The target is the sporulation protein YabP from Oscillospiraceae.

Target sequence: MGTEHSAILENRERLQLSGVTAIDSFDDRAVVLYTNCGQLTILGRQLHMQQISVETGDVIVEGEVQAMRYSDRSRTAPDGLLGRLLR

Starting binder sequence: SKEDKDFLEVEKLHLNWAKAAAKVIVAMEAAGGDKSKEKEIAKLLKKGENAKVNFLMAKMKFNKEYGPEKTEGFNIKKAAEKVAEEIKAAQ

This is the structural model for those sequences.
Amino acid sequence: MGTEHSAILENRERLQLSGVTAIDSFDDRAVVLYTNCGQLTILGRQLHMQQISVETGDVIVEGEVQAMRYSDRSRTAPDGLLGRLLR
Amino acid sequence: SKEDKDFLEVEKLHLNWAKAAAKVIVAMEAAGGDKSKEKEIAKLLKKGENAKVNFLMAKMKFNKEYGPEKTEGFNIKKAAEKVAEEIKAAQ
Repeated sequence: MGTEHSAILENRERLQLSGVTAIDSFDDRAVVLYTNCGQLTILGRQLHMQQISVETGDVIVEGEVQAMRYSDRSRTAPDGLLGRLLR
Repeated sequence: SKEDKDFLEVEKLHLNWAKAAAKVIVAMEAAGGDKSKEKEIAKLLKKGENAKVNFLMAKMKFNKEYGPEKTEGFNIKKAAEKVAEEIKAAQ
């Protein structure tokens, strides 16, 4: 239950995410998130965050989505939860 | 100006994030790994994450309207460390 994550991409324009545990960074070309299934990097153009709730883990990303990449490992992951907060 | 007022809001949210992160730093140092403090630290971490989201949203909104130049200088590690030292000095 608390370990589920979903990603629903519609028309390469709207990405609806659940199970998001923290936000690493975002701008109009890249969104980097932590999820229950690992770190997710979203690459695209004109990206923006329509909805963000780390309390519920629900995030909506809109824009032109070009790629999505999961990583079980991050170069900065050794910092732990405080390190994630300070990025 | 409207831009100046909007930028002050971004600065305020950055400071809020720094303050929340500083509370985590101080609490983790004080706990020294004491597991009885894990719930308190987790609560502070969540508040910090919420403050980070608020800043990132405001920054993105500001940059969309005015460009990114004024917001390139924010440094959360430096700001949080400064506030953490201030908290410890006051104890």

All structures here are predictions, and every change in binding is a computational model's judgment of a predicted interface, not a measurement.

The first design pairs A21L with G48P. In the starting minibinder, our initial template, A21 on helix 1 rests against the target's L85, and G48 on helix 2 just grazes the same leucine. The pair ranks far worse, and the model cannot place the binder with confidence. Proline may disrupt helix 2, or leucine may crowd the interface, but their effects can't be separated.

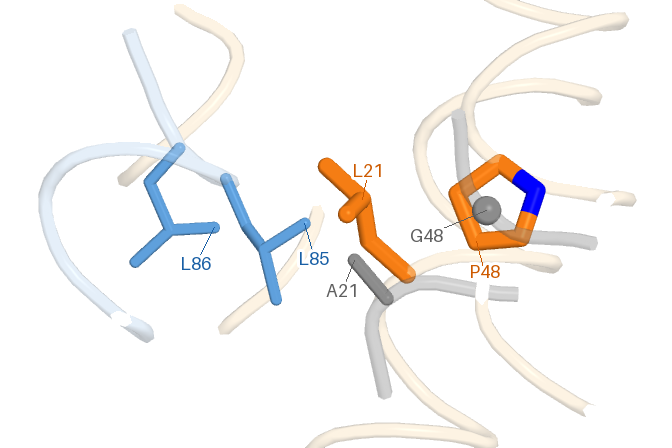
A21L and G48P near the target's L85 and L86, with old side chains in gray, new ones in orange and target residues in blue. Only one of the repeated predictions is pictured each time, with dashes for its possible hydrogen bonds; the description keeps to bonds found in a majority of the models.

M60Y changes a helix 2 methionine that lies against the target's F26 and D27. The predicted gain is large, and this design becomes the template. Tyrosine keeps those contacts and adds a hydrogen bond to the target's backbone at L47. It probably suits the spot because its ring can cover the phenylalanine while its hydroxyl reaches a polar partner.

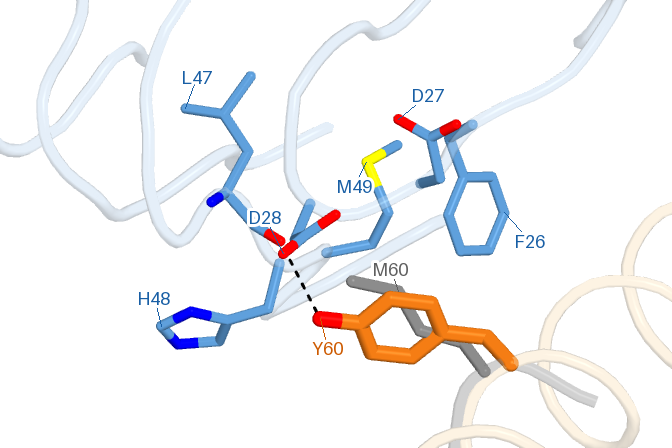
M60Y with the target's F26, D27, D28 and L47.

Next is E49P, in helix 2, where the glutamate leans on the target's A22 and L85. It underperforms badly in silico. Proline touches the target's V54 instead of either partner, and it likely strains the helix too, having no backbone NH to hydrogen bond with.

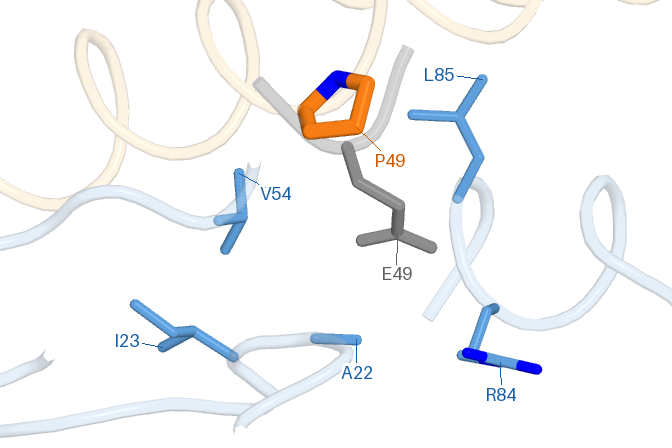
E49P beside the target's A22, V54 and L85.

A21G removes the methyl group that meets the target's L85. The ranking hardly moves, so the template keeps alanine. Glycine only brushes the target's L82, L85 and L86, which suggests the methyl contributes little.

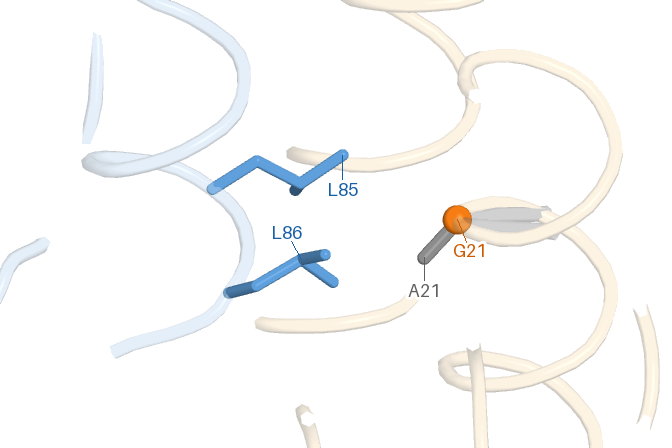
A21G near the target's L85 and L86.

V53K swaps out a helix 2 valine nestled against the target's I23 and I52. The result is expected to be a much weaker binder. Lysine still reaches both isoleucines, but the likely cost is a charge held in a greasy spot with nothing to balance it.

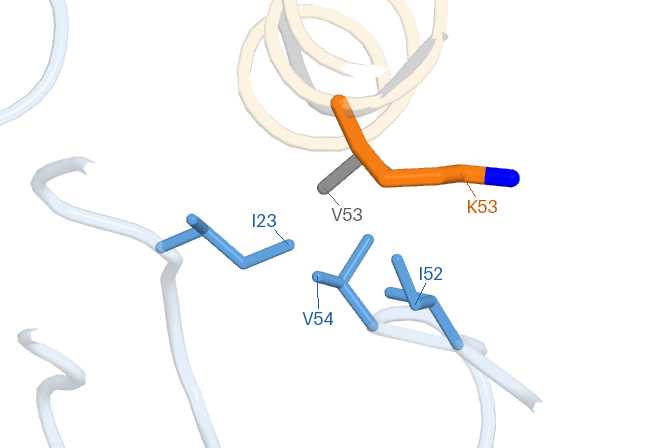
V53K among the target's I23, I52 and V54.

Over on helix 4, I76V shortens a side chain that touches the target's L86. It ranks level with the template and is not kept. Valine makes the same contact, so isoleucine's extra carbon seems dispensable.

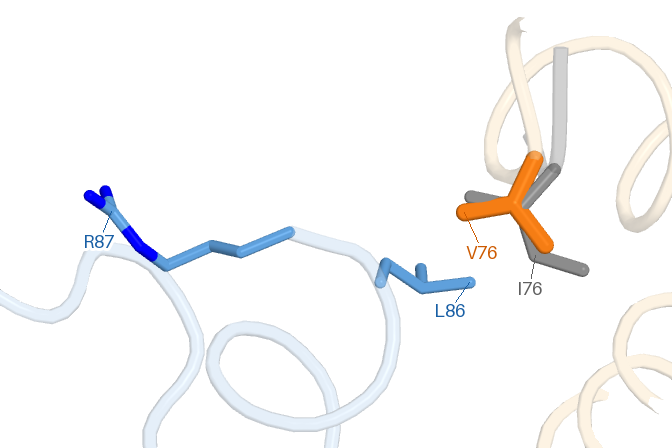
I76V beside the target's L86 and R87.

I25V and L56F arrive together. The binder's I25, on helix 1, contacts the target's L82, while L56, on helix 2, spans the target's I23 and F26. The predicted loss is large. Valine holds on to L82, but phenylalanine gives up I23, and the binder's K52 loses a hydrogen bond to the target's backbone at D24. A rigid ring may fit poorly here, though I25V could share the blame.

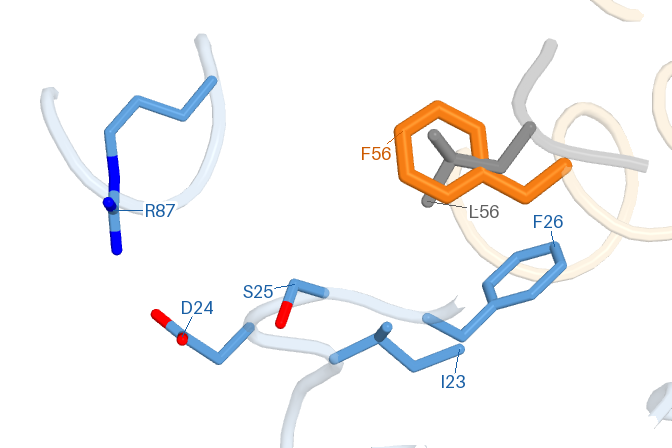
L56F with the target's I23, D24 and F26.

Another pair, N50Q and L56M, changes helix 2. In the template, N50 only skims the target's V54 and E55, and L56 sits against the target's I23 and F26. This design ranks better, and both mutations join M60Y in the template.

The longer glutamine lies along V54 and E55 and hydrogen bonds to their backbone, while methionine preserves leucine's contacts. The binder's K52 also shifts its hydrogen bonding, leaving the target's I23 and taking up the backbone of R84 and R87. Glutamine's reach is an appealing explanation, but neither mutation is tested alone.

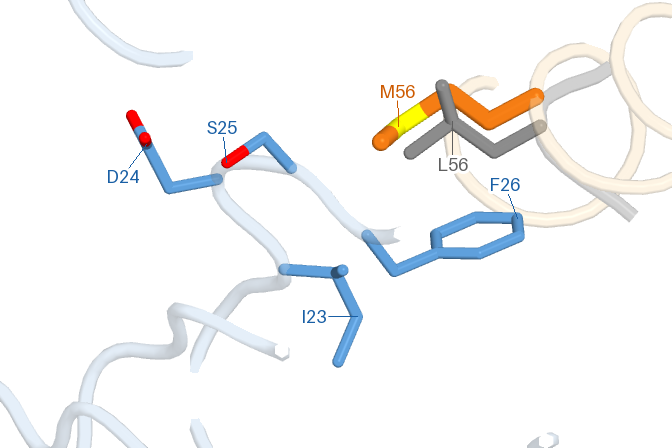
L56M against the target's I23 and F26.

E49T alters a glutamate that now touches the target's A22, V54 and L85. The design falls far below the template in the ranking. Threonine keeps A22 and V54 but misses L85, as proline did. This position seems to need enough length to bridge the target's strand and helix, and threonine is also a poorer helix former.

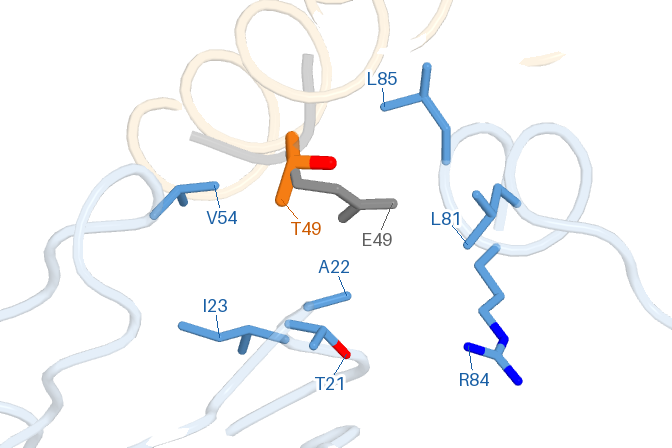
E49T with the target's A22, V54 and L85.

M57Q puts a polar side chain in place of a helix 2 methionine that contacts the target's F26 and I52. There is no real predicted change, and methionine stays. Glutamine lets go of F26 but retains I52, perhaps because it is about as long as methionine.

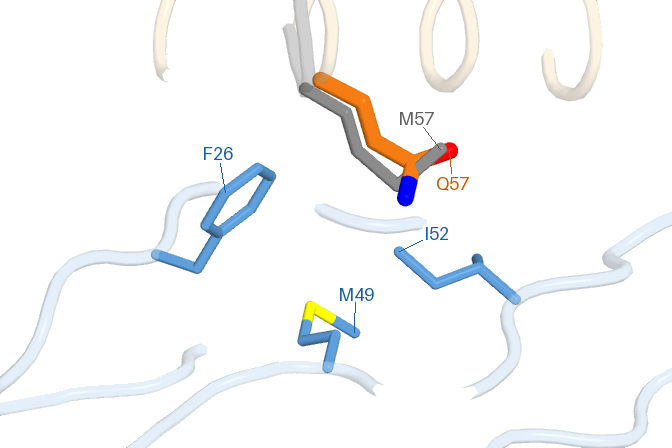
M57Q near the target's F26 and I52.

M57N replaces the same methionine, with its F26 and I52 contacts, by a shorter amide. It ranks much worse. Asparagine hydrogen bonds to the target's backbone at M49 but touches neither hydrophobic partner. Set beside glutamine, this suggests that reaching the target's I52 matters more than being nonpolar, and that a new hydrogen bond is no substitute.

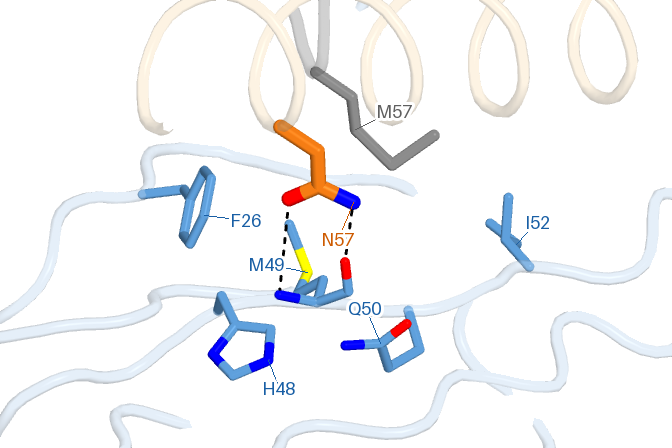
M57N with the target's F26, M49 and I52.

I76Y brings an aromatic ring to the helix 4 position that meets the target's L86. The model predicts a heavy loss. Tyrosine lies against the target's R87 instead, and the binder's W17 picks up L86. Since valine was tolerated, the ring is probably too bulky to sit where the smaller side chains do.

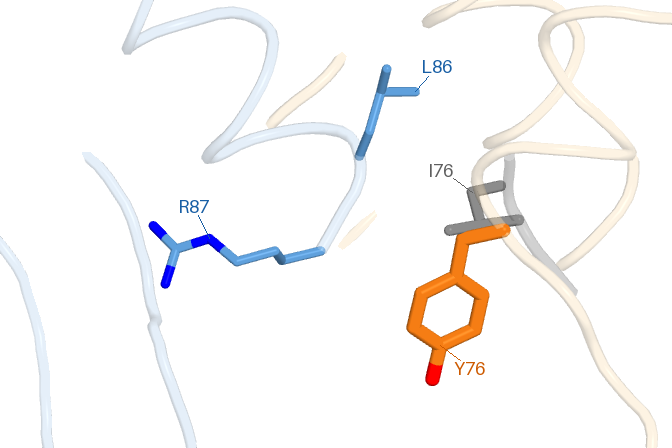
I76Y beside the target's L86 and R87.

L45I reshapes a helix 2 leucine that rests on the target's L81. The two versions rank about equally, and the template is unchanged. Isoleucine keeps the contact, so the exact branching appears unimportant.

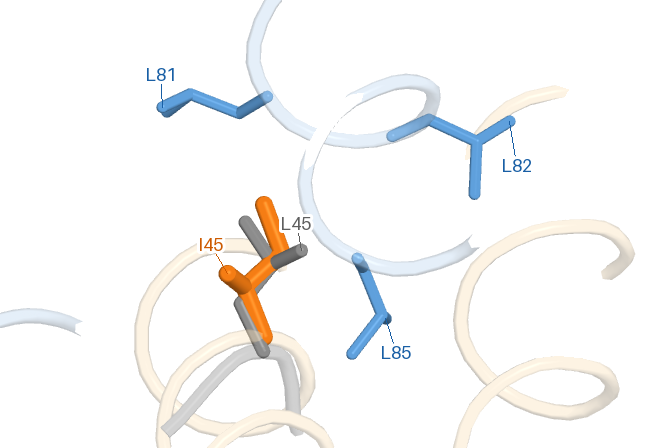
L45I near the target's L81, L82 and L85.

K52I replaces the helix 2 lysine that hydrogen bonds to the target's backbone at R84 and R87. A far weaker binder is predicted, and no reliable bound arrangement emerges. Lysine's amine can donate to exposed carbonyls at the end of the target's helix, and isoleucine has no such group, which may well explain the loss.

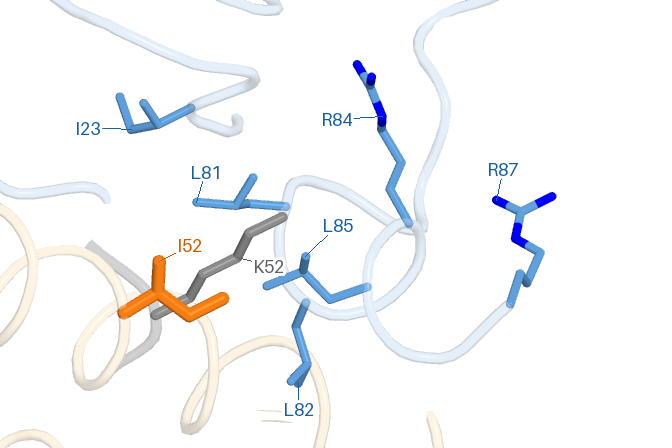
K52I with the target's I23, R84, L85 and R87.

The next design combines L45F with M57Q, changing the residue on the target's L81 and the one on its F26 and I52. It comes out even with the template, and neither mutation is adopted. Phenylalanine spreads across the target's L81, L82 and L85, but the binder's V24 loses L82, so the ring may simply take over a neighbor's job. Glutamine is again tolerated, this time touching both F26 and I52.

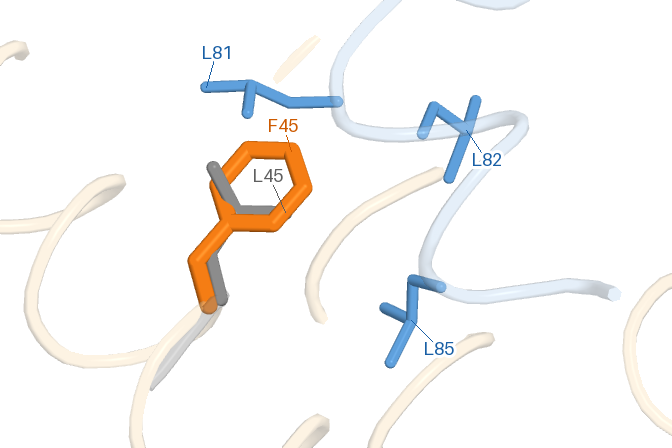
L45F against the target's L81, L82 and L85.

W17V is paired with M56N. The binder's W17, on helix 1, lies against the target's L85 and hydrogen bonds to its backbone, while M56 covers the target's I23 and F26. In silico, the pair underperforms by a wide margin. Valine makes no lasting contact with the target, and asparagine keeps only F26. Both give up hydrophobic surface, and valine cannot supply tryptophan's hydrogen bond, so either could be responsible.

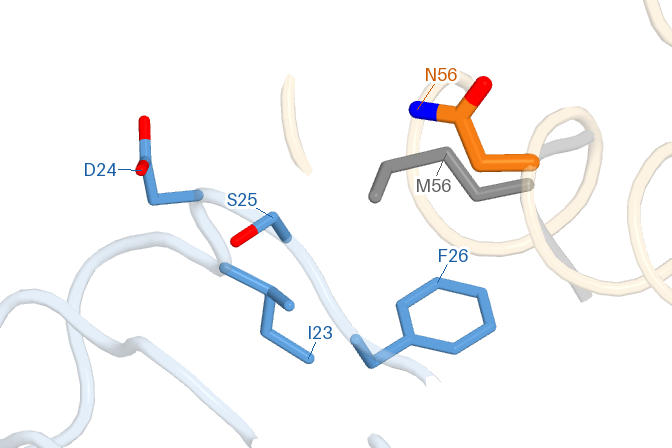
M56N with the target's I23 and F26.

V24A and Q50E change a helix 1 valine touching the target's L82 and L85, and the glutamine bonded to the target's backbone at V54 and E55. Together they bring a large predicted loss. Neither new residue stays in contact with the target. Alanine is probably too short, while glutamate lacks the amide's hydrogen bond donor and may be repelled by E55. How the loss divides between them is unknown.

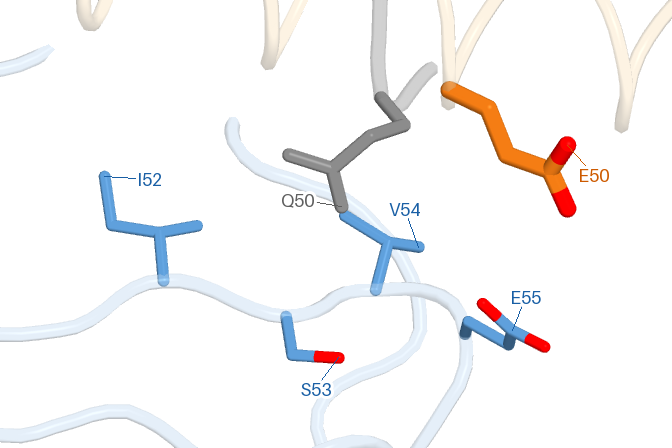
Q50E near the target's V54 and E55.

Q50R and K77R introduce two arginines, one for the glutamine holding the target's V54 and E55, the other for a helix 4 lysine that scarcely reaches the target's L86. The design ranks far worse. The binder's R50 forms a salt bridge with E55 and its R77 settles against L86, but the backbone hydrogen bonds at position 50 are gone, and the binder's E49 loses the target's A22 and V54. The salt bridge may be a poor trade, although K77R cannot be ruled out as a cause.

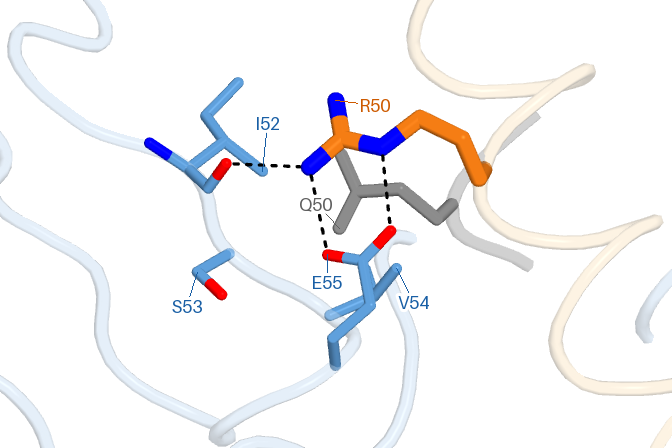
Q50R with the target's V54 and E55.

A21M enlarges the helix 1 alanine that sits against the target's L85. Predicted binding drops sharply. Methionine touches the target's L85 and L86, but the binder's W17 loses both its contact and its hydrogen bond with L85, and V24 loses the target's L82. A large side chain here seems to displace its neighbors, which fits the tolerance for glycine and the poor ranking of the design containing leucine.

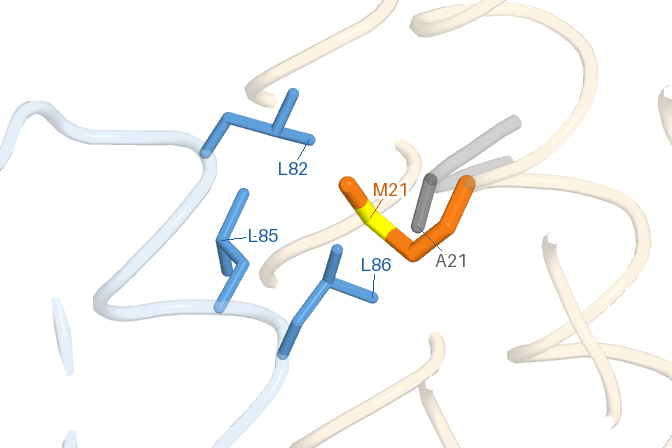
A21M among the target's L82, L85 and L86.

The best design overall carries N50Q, L56M and M60Y. It far outperforms the starting binder in silico, and its interface is predicted with confidence.

Final binder sequence: SKEDKDFLEVEKLHLNWAKAAAKVIVAMEAAGGDKSKEKEIAKLLKKGEQAKVNFMMAKYKFNKEYGPEKTEGFNIKKAAEKVAEEIKAAQ

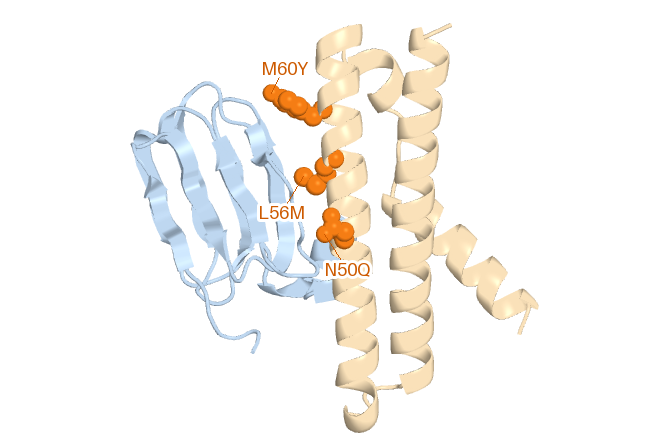
The final complex, with the target in pale blue, the binder in pale orange and side chains that differ from the start as orange spheres.

The predictions favor a binder that covers two hydrophobic patches on YabP and hydrogen bonds to the backbone beside them. On the patch formed by the target's I23, F26 and I52, they favor a nonpolar residue like valine at binder position 53, methionine or leucine at 56, and something as long as methionine or glutamine at 57. Tyrosine at 60 gives the clearest single gain. It covers the target's F26 and D27, though its backbone partner is uncertain, shifting from L47 to D28 in the final model.

The other patch is the target's helix, with L81, L82, L85 and L86. The binder meets it with W17, V24, I25 and M28, a small residue at 21, a hydrophobic one of adaptable shape at 45, and isoleucine or valine at 76. Between the patches, the model favors the long E49, along with K52 to bond to the target's backbone at R84 and R87. Q50 does the same at the target's V54 and E55, though it is only ever changed alongside another residue.

The predictions argue against proline in helix 2, bulk at 21 or 76, lysine at 53, short side chains at 49 or 57, and losing the amine at 52. Less certainly, they disfavor a charge at 50 and phenylalanine or asparagine at 56. Here, an added contact tends not to help when it costs an existing one.